# Fitting a two-helix minibinder to an enoyl-CoA hydratase/isomerase

The surface this binder covers belongs to an enoyl-CoA hydratase/isomerase from asterid plants. It combines greasy patches on helices, a glycine-rich loop with accessible backbone groups, and scattered polar side chains. The 66-residue binder lays two helices, joined by a short loop, across it.

Target sequence: MQDKTAVEVGADGVAIVTINNPPFNLLSVDVMLSLKENIEGALSRDDVKAIVITGTKGKFSAGFDVTAFGGRQGKKTKRELGFMSIQFVTDTLEAARKPLVAAIEGPAFGGGLEIALACHARISTSSAQLGLTELQYGILPGLGGTQRLPRLVGLPKALEMILMSKRVDGREAQIISLVDAIAPADKLLGVAHQWALDILERRKPWVISL

Starting binder: GRERRRLYRRLKRNKRVIERSIREYAELLAEFRRRGMSRPSIRAVYRELSMLRILYAEARRRLRRI

A model of the two together, with the target as the first chain:
């Protein structure tokens, strides 16, 4: 069995934290617990200076598995996941004192995009797909994306993306300031790695989205 | 036209989903207060409620224009 997230720390102190729940890297309870533990572990290590968050197998994260929220037990699971996720975003990501950079390929939807929005920077491929798309499934974003997205792309664009469940690709995402840079897939982690070091060394801005 | 009516139905459905979400987040806020969650966590839920009300108003505004 593989861990739901993986951590690799380079000699220069950049930790790569990888969401590992193929095929879409959905954010189950187990994934969220593993992600929280591994990011908090990385934040506490003296040999870790910065963190890149990414997903395995060409995908960042398509968000929560809404099919798990049906029925009485599913409503309980949704409530507990919402509880844990708000703690993670506020107490772990927003409180982080080391650079966090999201490296985005494939889908970054819903809770997946919300994790990326809580980072200090976002690098994506040009063909990545980004959105707060929960409304088309009868639910709404719950991890601060409704507050963070407008601060990056402006309120009118954010309302359109949320209310109409619009996706943007990586190219449009850069134009509207949702992502900071574009990289080809084979260079994505390298660009994100260097961006994290640049924030650490004050060569790039330390942008807090709230 | 048909496209306008589809947009109207979609926005009405979306408005109802937003309204339900406002109620769900109000319950979550009460739970956070009961558990003594951190002030940043409680503030985050309160801010989500504020944005949901903005979304609700925007859905209503768009419906009036159809």
């Amino acid at each position: 069995m593989q861990d739901k997230t993986a951590v690799e720390v380079g000699a220069d102190g950049v930790a790569i934290v990888t969401i590992n729940n193929p095929p879409f890297n959905l954010l189950s309870v187990d994934v969220m617990l593993s992600l929280k533990e591994n990011i908090e572990g990385a934040l506490s290590r003296d040999d870790v200076k910065a963190i890149v968050i990414t997903g395995t197998k060409g995908k960042f994260s398509a968000g929560f598995d809404v099919t798990a929220f049906g029925g009485r037990q599913g409503k309980k699971t949704k409530r507990e996941l919402g509880f844990m996720s708000i703690q993670f975003v506020t107490d772990t990501l927003e409180a982080a004192r080391k650079p966090l950079v999201a490296a985005i390929e494939g889908p970054a939807f819903g809770g997946g995009l919300e994790i990326a929005l809580a980072c200090h920077a976002r690098i994506s491929t040009s063909s990545a797909q980004l959105g707060l798309t929960e409304l088309q499934y009868g639910i709404l974003p719950g991890l601060g994306g409704t507050q963070r997205l407008p601060r990056l792309v402006g309120l009118p664009k954010a309302l359109e993306m949320i209310l109409m469940s619009k996706r943007v690709d990586g190219r449009e995402a850069q134009i509207i300031s949702l992502v900071d840079a574009i990289a080809p897939a084979d260079k994505l982690l390298g660009v994100a790695h260097q961006w994290a070091l640049d924030i650490l060394e004050r060569r790039k801005p330390w942008v807090i989205s709230l | 036209g048909r496209e306008r009516r589809r947009l109207y139905r979609r926005l009405k459905r979306n408005k109802r989903v937003i309204e339900r979400s406002i109620r769900e987040y109000a319950e979550l806020l009460a739970e956070f207060r009961r558990r003594g969650m951190s002030r940043p966590s409680i503030r985050a839920v309160y801010r989500e409620l504020s944005m949901l009300r903005i979304l609700y108003a925007e859905a209503r505004r768009r419906l009036r224009r159809i």

All structures and binding effects described here are computed, not measured. Each round makes one swap in the binder and compares the variant with the running best, initially the starting design.

## The connecting loop and helix 2

Round 1. Would M37F, in the binder's loop, be predicted to mature affinity?

Result: No, predicted affinity stays flat. Methionine rests against target F83 and Q87, and phenylalanine does the same. The ring finds no new partner, so either hydrophobic side chain seems adequate. M37 stays.

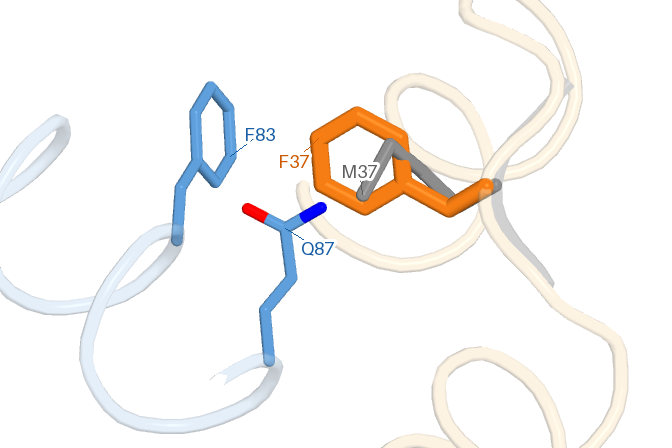
M37F beside target F83 and Q87, with the old side chain gray, the new one orange and target residues blue. These views use one predicted model apiece and draw its polar contacts as dashes; the description keeps to bonds found in a majority of the models.

Round 2. Is the I54A variant, altered in helix 2, expected to be a poorer binder than the running best?

Result: Yes, a poorer one in the model. Isoleucine only grazes target L159, and alanine makes no lasting contact. Binder L55 also loses L159, and S38 loses its hydrogen bond to target D91. Isoleucine may support the neighboring packing, though its own slight contact hardly explains the decline. I54 stays.

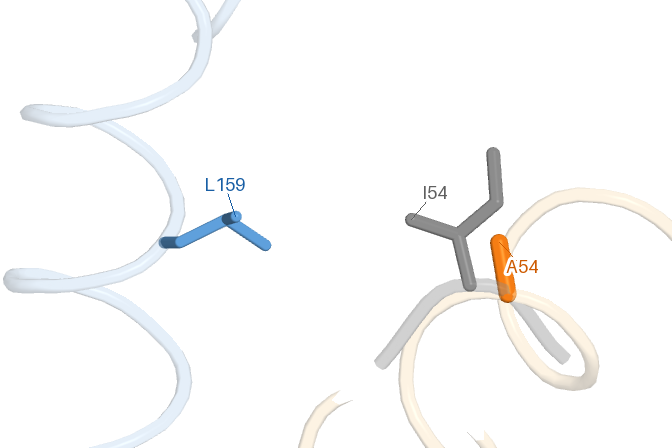
I54A near target L159.

Round 3. Had R47Q been made in helix 2, would the modelled binder hold the target more firmly?

Result: No, about as firmly as before. Both residues lie against target Q147 and hydrogen-bond to it through the backbone, which suggests that the positive charge is dispensable. Binder Y25 loses its bond to the backbone of target G142 without evident cost. R47 stays.

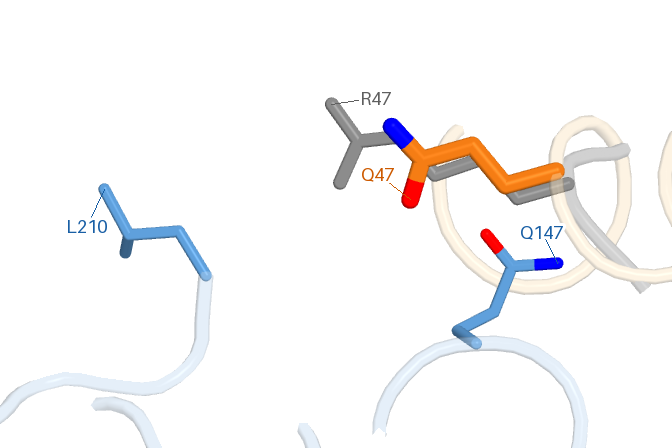
R47Q with target Q147 and L210.

## Along the two helices

Round 4. If N14I in helix 1 were the only difference from the running best, would predicted binding remain the same?

Result: No, it would decrease. Asparagine touches target L135 and hydrogen-bonds to the backbone of L163, whereas isoleucine only leans on L163. Binder L55 also loses target L159, and R62 loses its salt bridge to target E160. Isoleucine may fit awkwardly enough to disturb the neighboring helix. N14 stays.

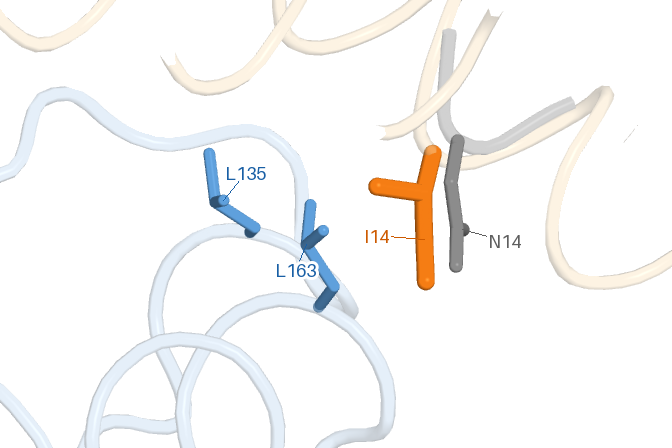
N14I with target L135 and L163.

Round 5. With M51R in helix 2, is modelled binding tightened or loosened?

Result: Seemingly neither. Arginine keeps methionine's contacts with target T146 and Q147 and adds a hydrogen bond to the T146 backbone. Helix 1 gains bonds to target S165 and the Y137 backbone, but the S38 bond to target D91 and some helix 2 packing disappear. Gains and losses may cancel, and M51 stays.

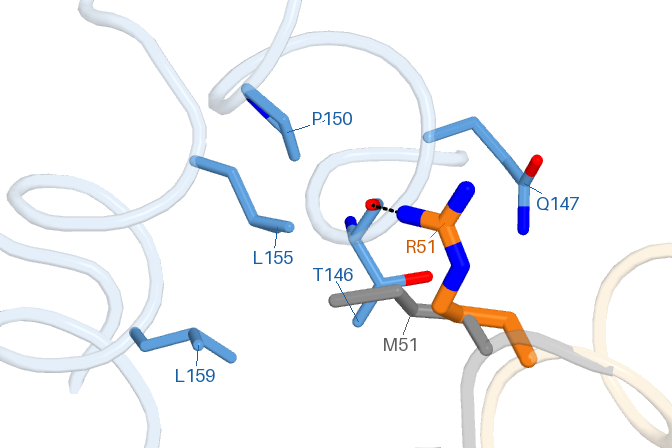
M51R among target T146, Q147, P150, L155 and L159.

Round 6. Would E24Q, in helix 1, make a stronger or a weaker predicted candidate for binding?

Result: Neither; it seems equivalent. Glutamate forms a salt bridge with target K78, while neutral glutamine has no persistent partner. Water competes well for surface charges, which may be why the bridge is worth so little. E24 stays.

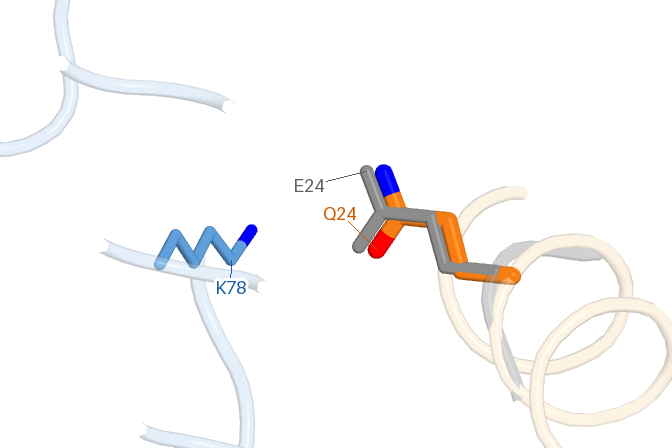
E24Q near target K78.

Round 7. Would S21G, in helix 1, count as an affinity-maturing swap in the model?

Result: Yes, it is predicted to mature affinity. Serine sits against target L140, which glycine merely brushes. The E24 salt bridge, the Y25 bond to target G142 and the L55 contact with target L159 all go, so the contacts do not explain the gain. Perhaps removing a polar hydroxyl beside leucine lets the helix settle better, despite glycine's usual cost to helix stability. S21G joins the running best.

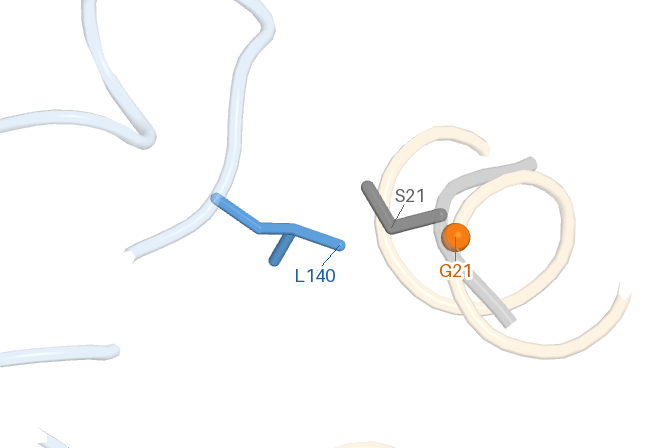
S21G beside target L140.

Round 8. Is the L55A variant, altered in helix 2, a poorer predicted binder than the running best?

Result: Yes, a far poorer one. Leucine nestles against target I162 and L163, while alanine only skims L159 and L163. Contacts shift elsewhere too, with binder A44 and E48 losing hydrogen bonds to target Q147 and R47 gaining one. The likely cause of the decline is a hollow left in a hydrophobic patch that leucine fills. L55 stays.

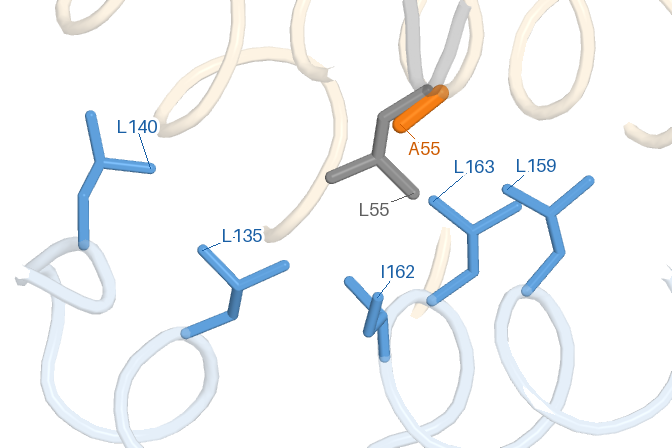
L55A among target L135, L140, L159, I162 and L163.

Round 9. Had N14V been made in helix 1, would the binder be expected to grip more firmly?

Result: No, about as firmly as before. Valine gives up the hydrogen bond to the target L163 backbone but keeps the L135 contact that isoleucine lost. That bond alone therefore seems not to explain round 4. Size and fit may matter more, although the running best has changed between the two tests. N14 stays.

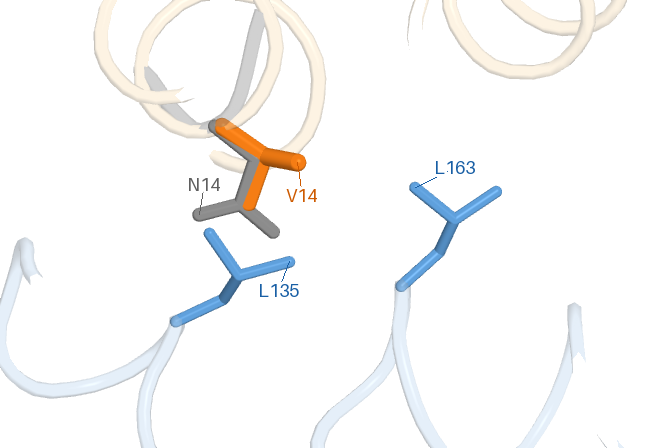
N14V with target L135 and L163.

## Around target F83 and Q147

Round 10. If L28Q in helix 1 were the only change, would computed binding remain the same?

Result: Yes, about the same. Leucine touches the ring of target F83, and polar glutamine lets go, as does binder E31. Meanwhile, binder M37 reaches target I86 and S41 bonds to target D91, which may compensate. L28 stays.

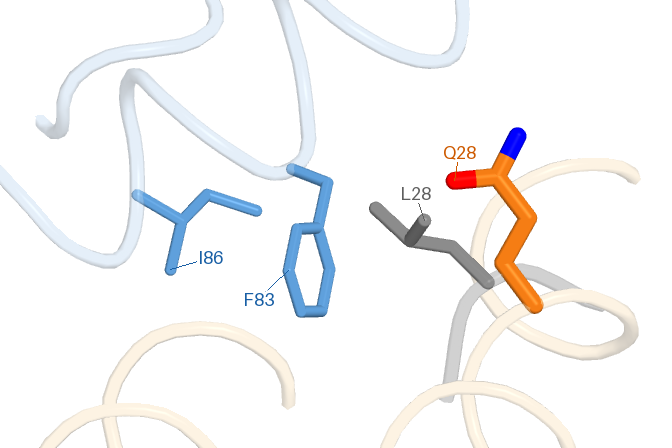
L28Q near target F83 and I86.

Round 11. With E48N in helix 2, is predicted binding tightened or loosened?

Result: Tightened, by the look of it. Glutamate hydrogen-bonds to target T146 and Q147. Asparagine keeps both partners and adds the backbone of P141. Its short, neutral amide can donate as well as accept hydrogen bonds, and probably costs less to shield from water than a carboxylate. Elsewhere, binder R13 gains a bond to the target L135 backbone, while S41 and A44 lose theirs to target T90 and Q147. E48N joins S21G in the running best.

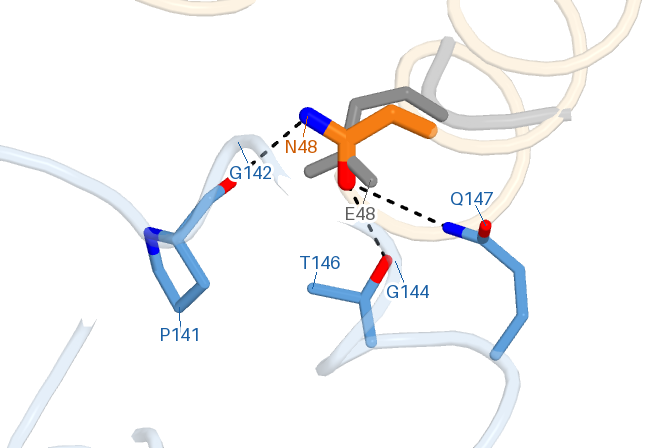
E48N with target P141, G142, G144, T146 and Q147.

Round 12. Would F32L, in helix 1, give a stronger or a weaker candidate for binding in the model?

Result: Neither; it seems equivalent. Phenylalanine spans target F83 and I86, while the smaller leucine reaches only F83. Binder M37 picks up F83 and S41 regains target T90, so this patch appears able to rearrange around a smaller hydrophobe. F32 stays.

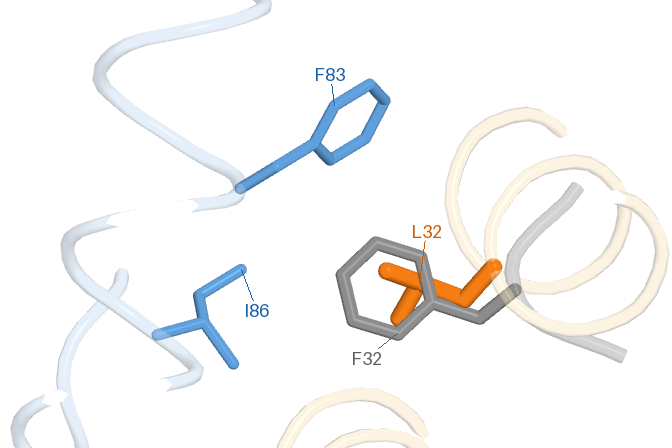
F32L beside target F83 and I86.

## Around target L135 and L159 to M164

Round 13. Would R10K, in helix 1, be expected to mature affinity?

Result: No, expected affinity stays flat. Like arginine, lysine lies along target M164 and hydrogen-bonds to its backbone. Both offer a long carbon stem with a donor at the tip, so they plausibly do the same job. R10 stays.

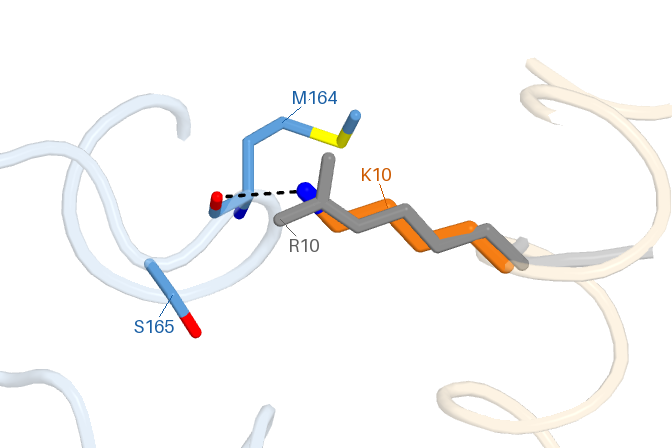
R10K with target M164 and S165.

Round 14. Is the E58Y variant, altered in helix 2, modelled as a poorer binder than the running best?

Result: No, as an equivalent one. Glutamate touches target L159. Tyrosine covers L159, E160 and L163 and hydrogen-bonds to E160, while binder I54 and L55 also meet L159. The contacts do not explain why this broader coverage brings no gain. E58 stays.

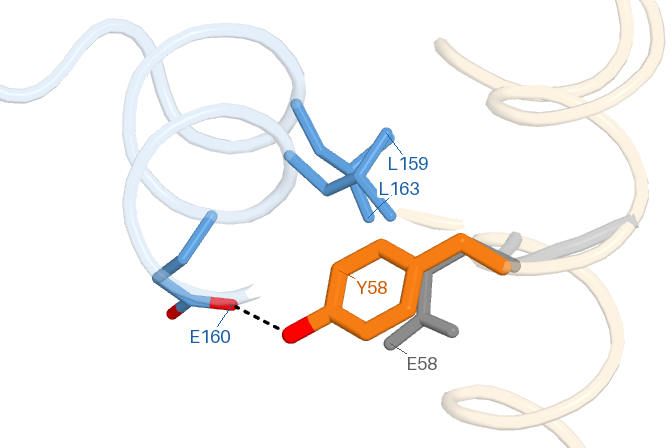
E58Y against target L159, E160 and L163.

Round 15. Had R10L been made in helix 1, would the predicted hold be firmer?

Result: No, about as firm as before. Leucine retains the contact with target M164 but cannot bond to its backbone. Arginine, lysine and leucine all fare alike, suggesting that nonpolar contact suffices without the charge or hydrogen bond. R10 stays.

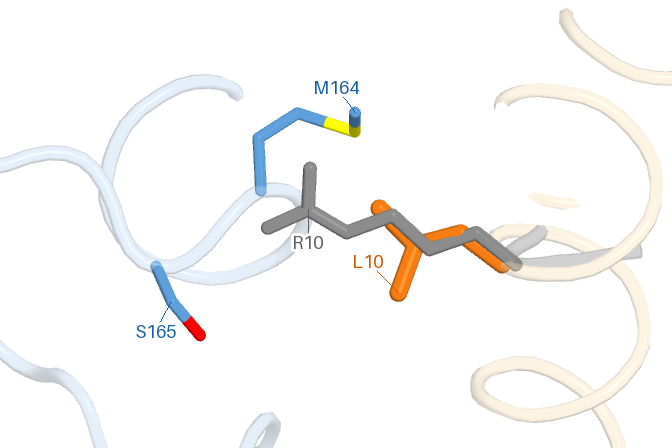
R10L with target M164 and S165.

Round 16. If I18V in helix 1 were the sole difference, would modelled binding remain the same?

Result: Yes, essentially the same. Isoleucine presses on target L135, whereas the shorter valine only lightly meets L135 and L140. Binder V17 also loses L135, but I54 and L55 gain target L159, possibly offsetting the looser fit. I18 stays.

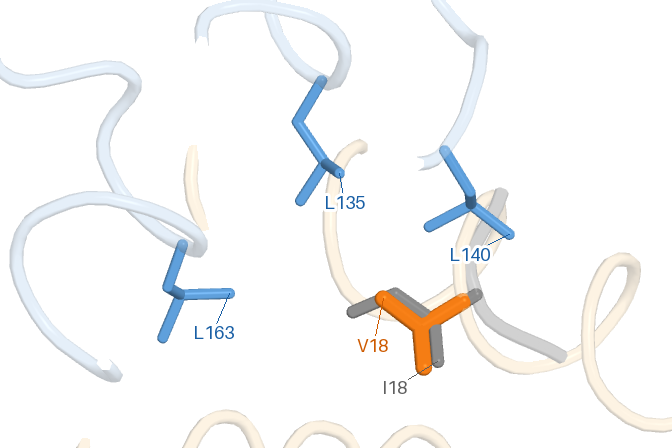
I18V near target L135, L140 and L163.

## The start of helix 2

Round 17. With P40T, is computed binding tightened or loosened?

Result: Seemingly neither. Proline makes glancing contact with target T90 and D91. Threonine hydrogen-bonds to D91, and binder S41 bonds to T90. These bonds may simply replace ones to water, leaving little net benefit. P40 stays.

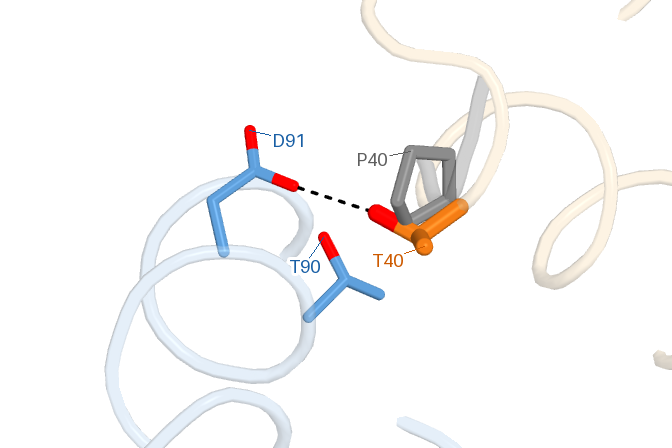
P40T beside target T90 and D91.

Round 18. Would the A44K variant be a stronger or a weaker predicted candidate for binding?

Result: Neither; it seems equivalent. Alanine scarcely reaches target T90 and Q147. Lysine extends along T90 and G144 and forms a salt bridge with target E94. The cost of immobilizing and desolvating a flexible, charged side chain may absorb the benefit. A44 stays.

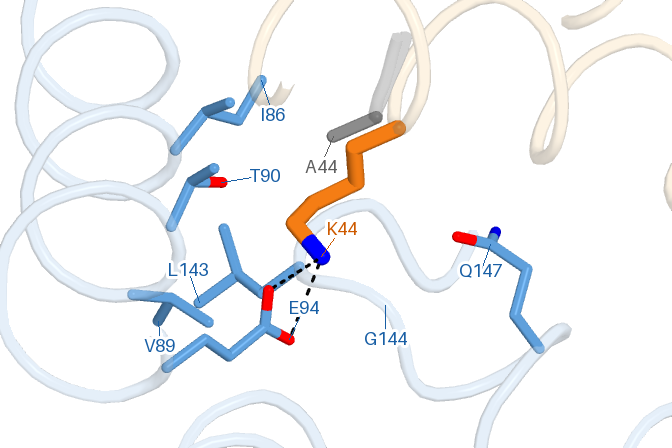
A44K among target I86, T90, E94, G144 and Q147.

## What the target wants

The overall best design is S21G/E48N. It is predicted to bind far better than the starting design, and its interface is modelled with confidence.

Final binder: GRERRRLYRRLKRNKRVIERGIREYAELLAEFRRRGMSRPSIRAVYRNLSMLRILYAEARRRLRRI

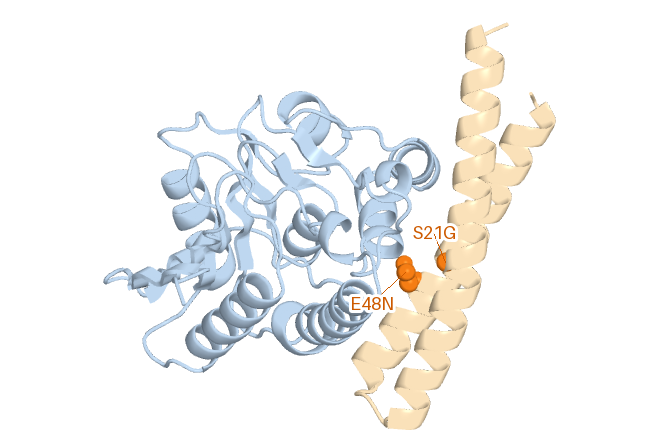
The final complex, with the target pale blue, the binder pale orange and the positions that differ from the start shown as orange spheres.

The predictions favor a substantial hydrophobic side chain at binder position 55, where leucine meets target I162 and L163, with isoleucine retained beside it at 54. They favor neutral asparagine over glutamate at 48, facing target P141, T146 and Q147, and glycine over serine at 21, next to target L140. At 14, asparagine or valine keeps contact with target L135.

Further nonpolar cover comes from binder V17 and I18 at target L135, L52 at target L140, and L28, F32 and V45 at target F83 and I86. Of these, positions 18, 28 and 32 each tolerate the swap tried, and the rest are untested. Position 10 accepts any of the tested side chains against target M164.

The swaps to avoid, on these predictions, are alanine at 55 above all, alanine at 54 and isoleucine at 14. Added hydrogen bonds or salt bridges at 40, 44, 51 and 58 bring no clear predicted gain. The models favor filling the hydrophobic patch at target I162 and L163 and meeting the P141 to Q147 stretch with a compact, uncharged polar side chain.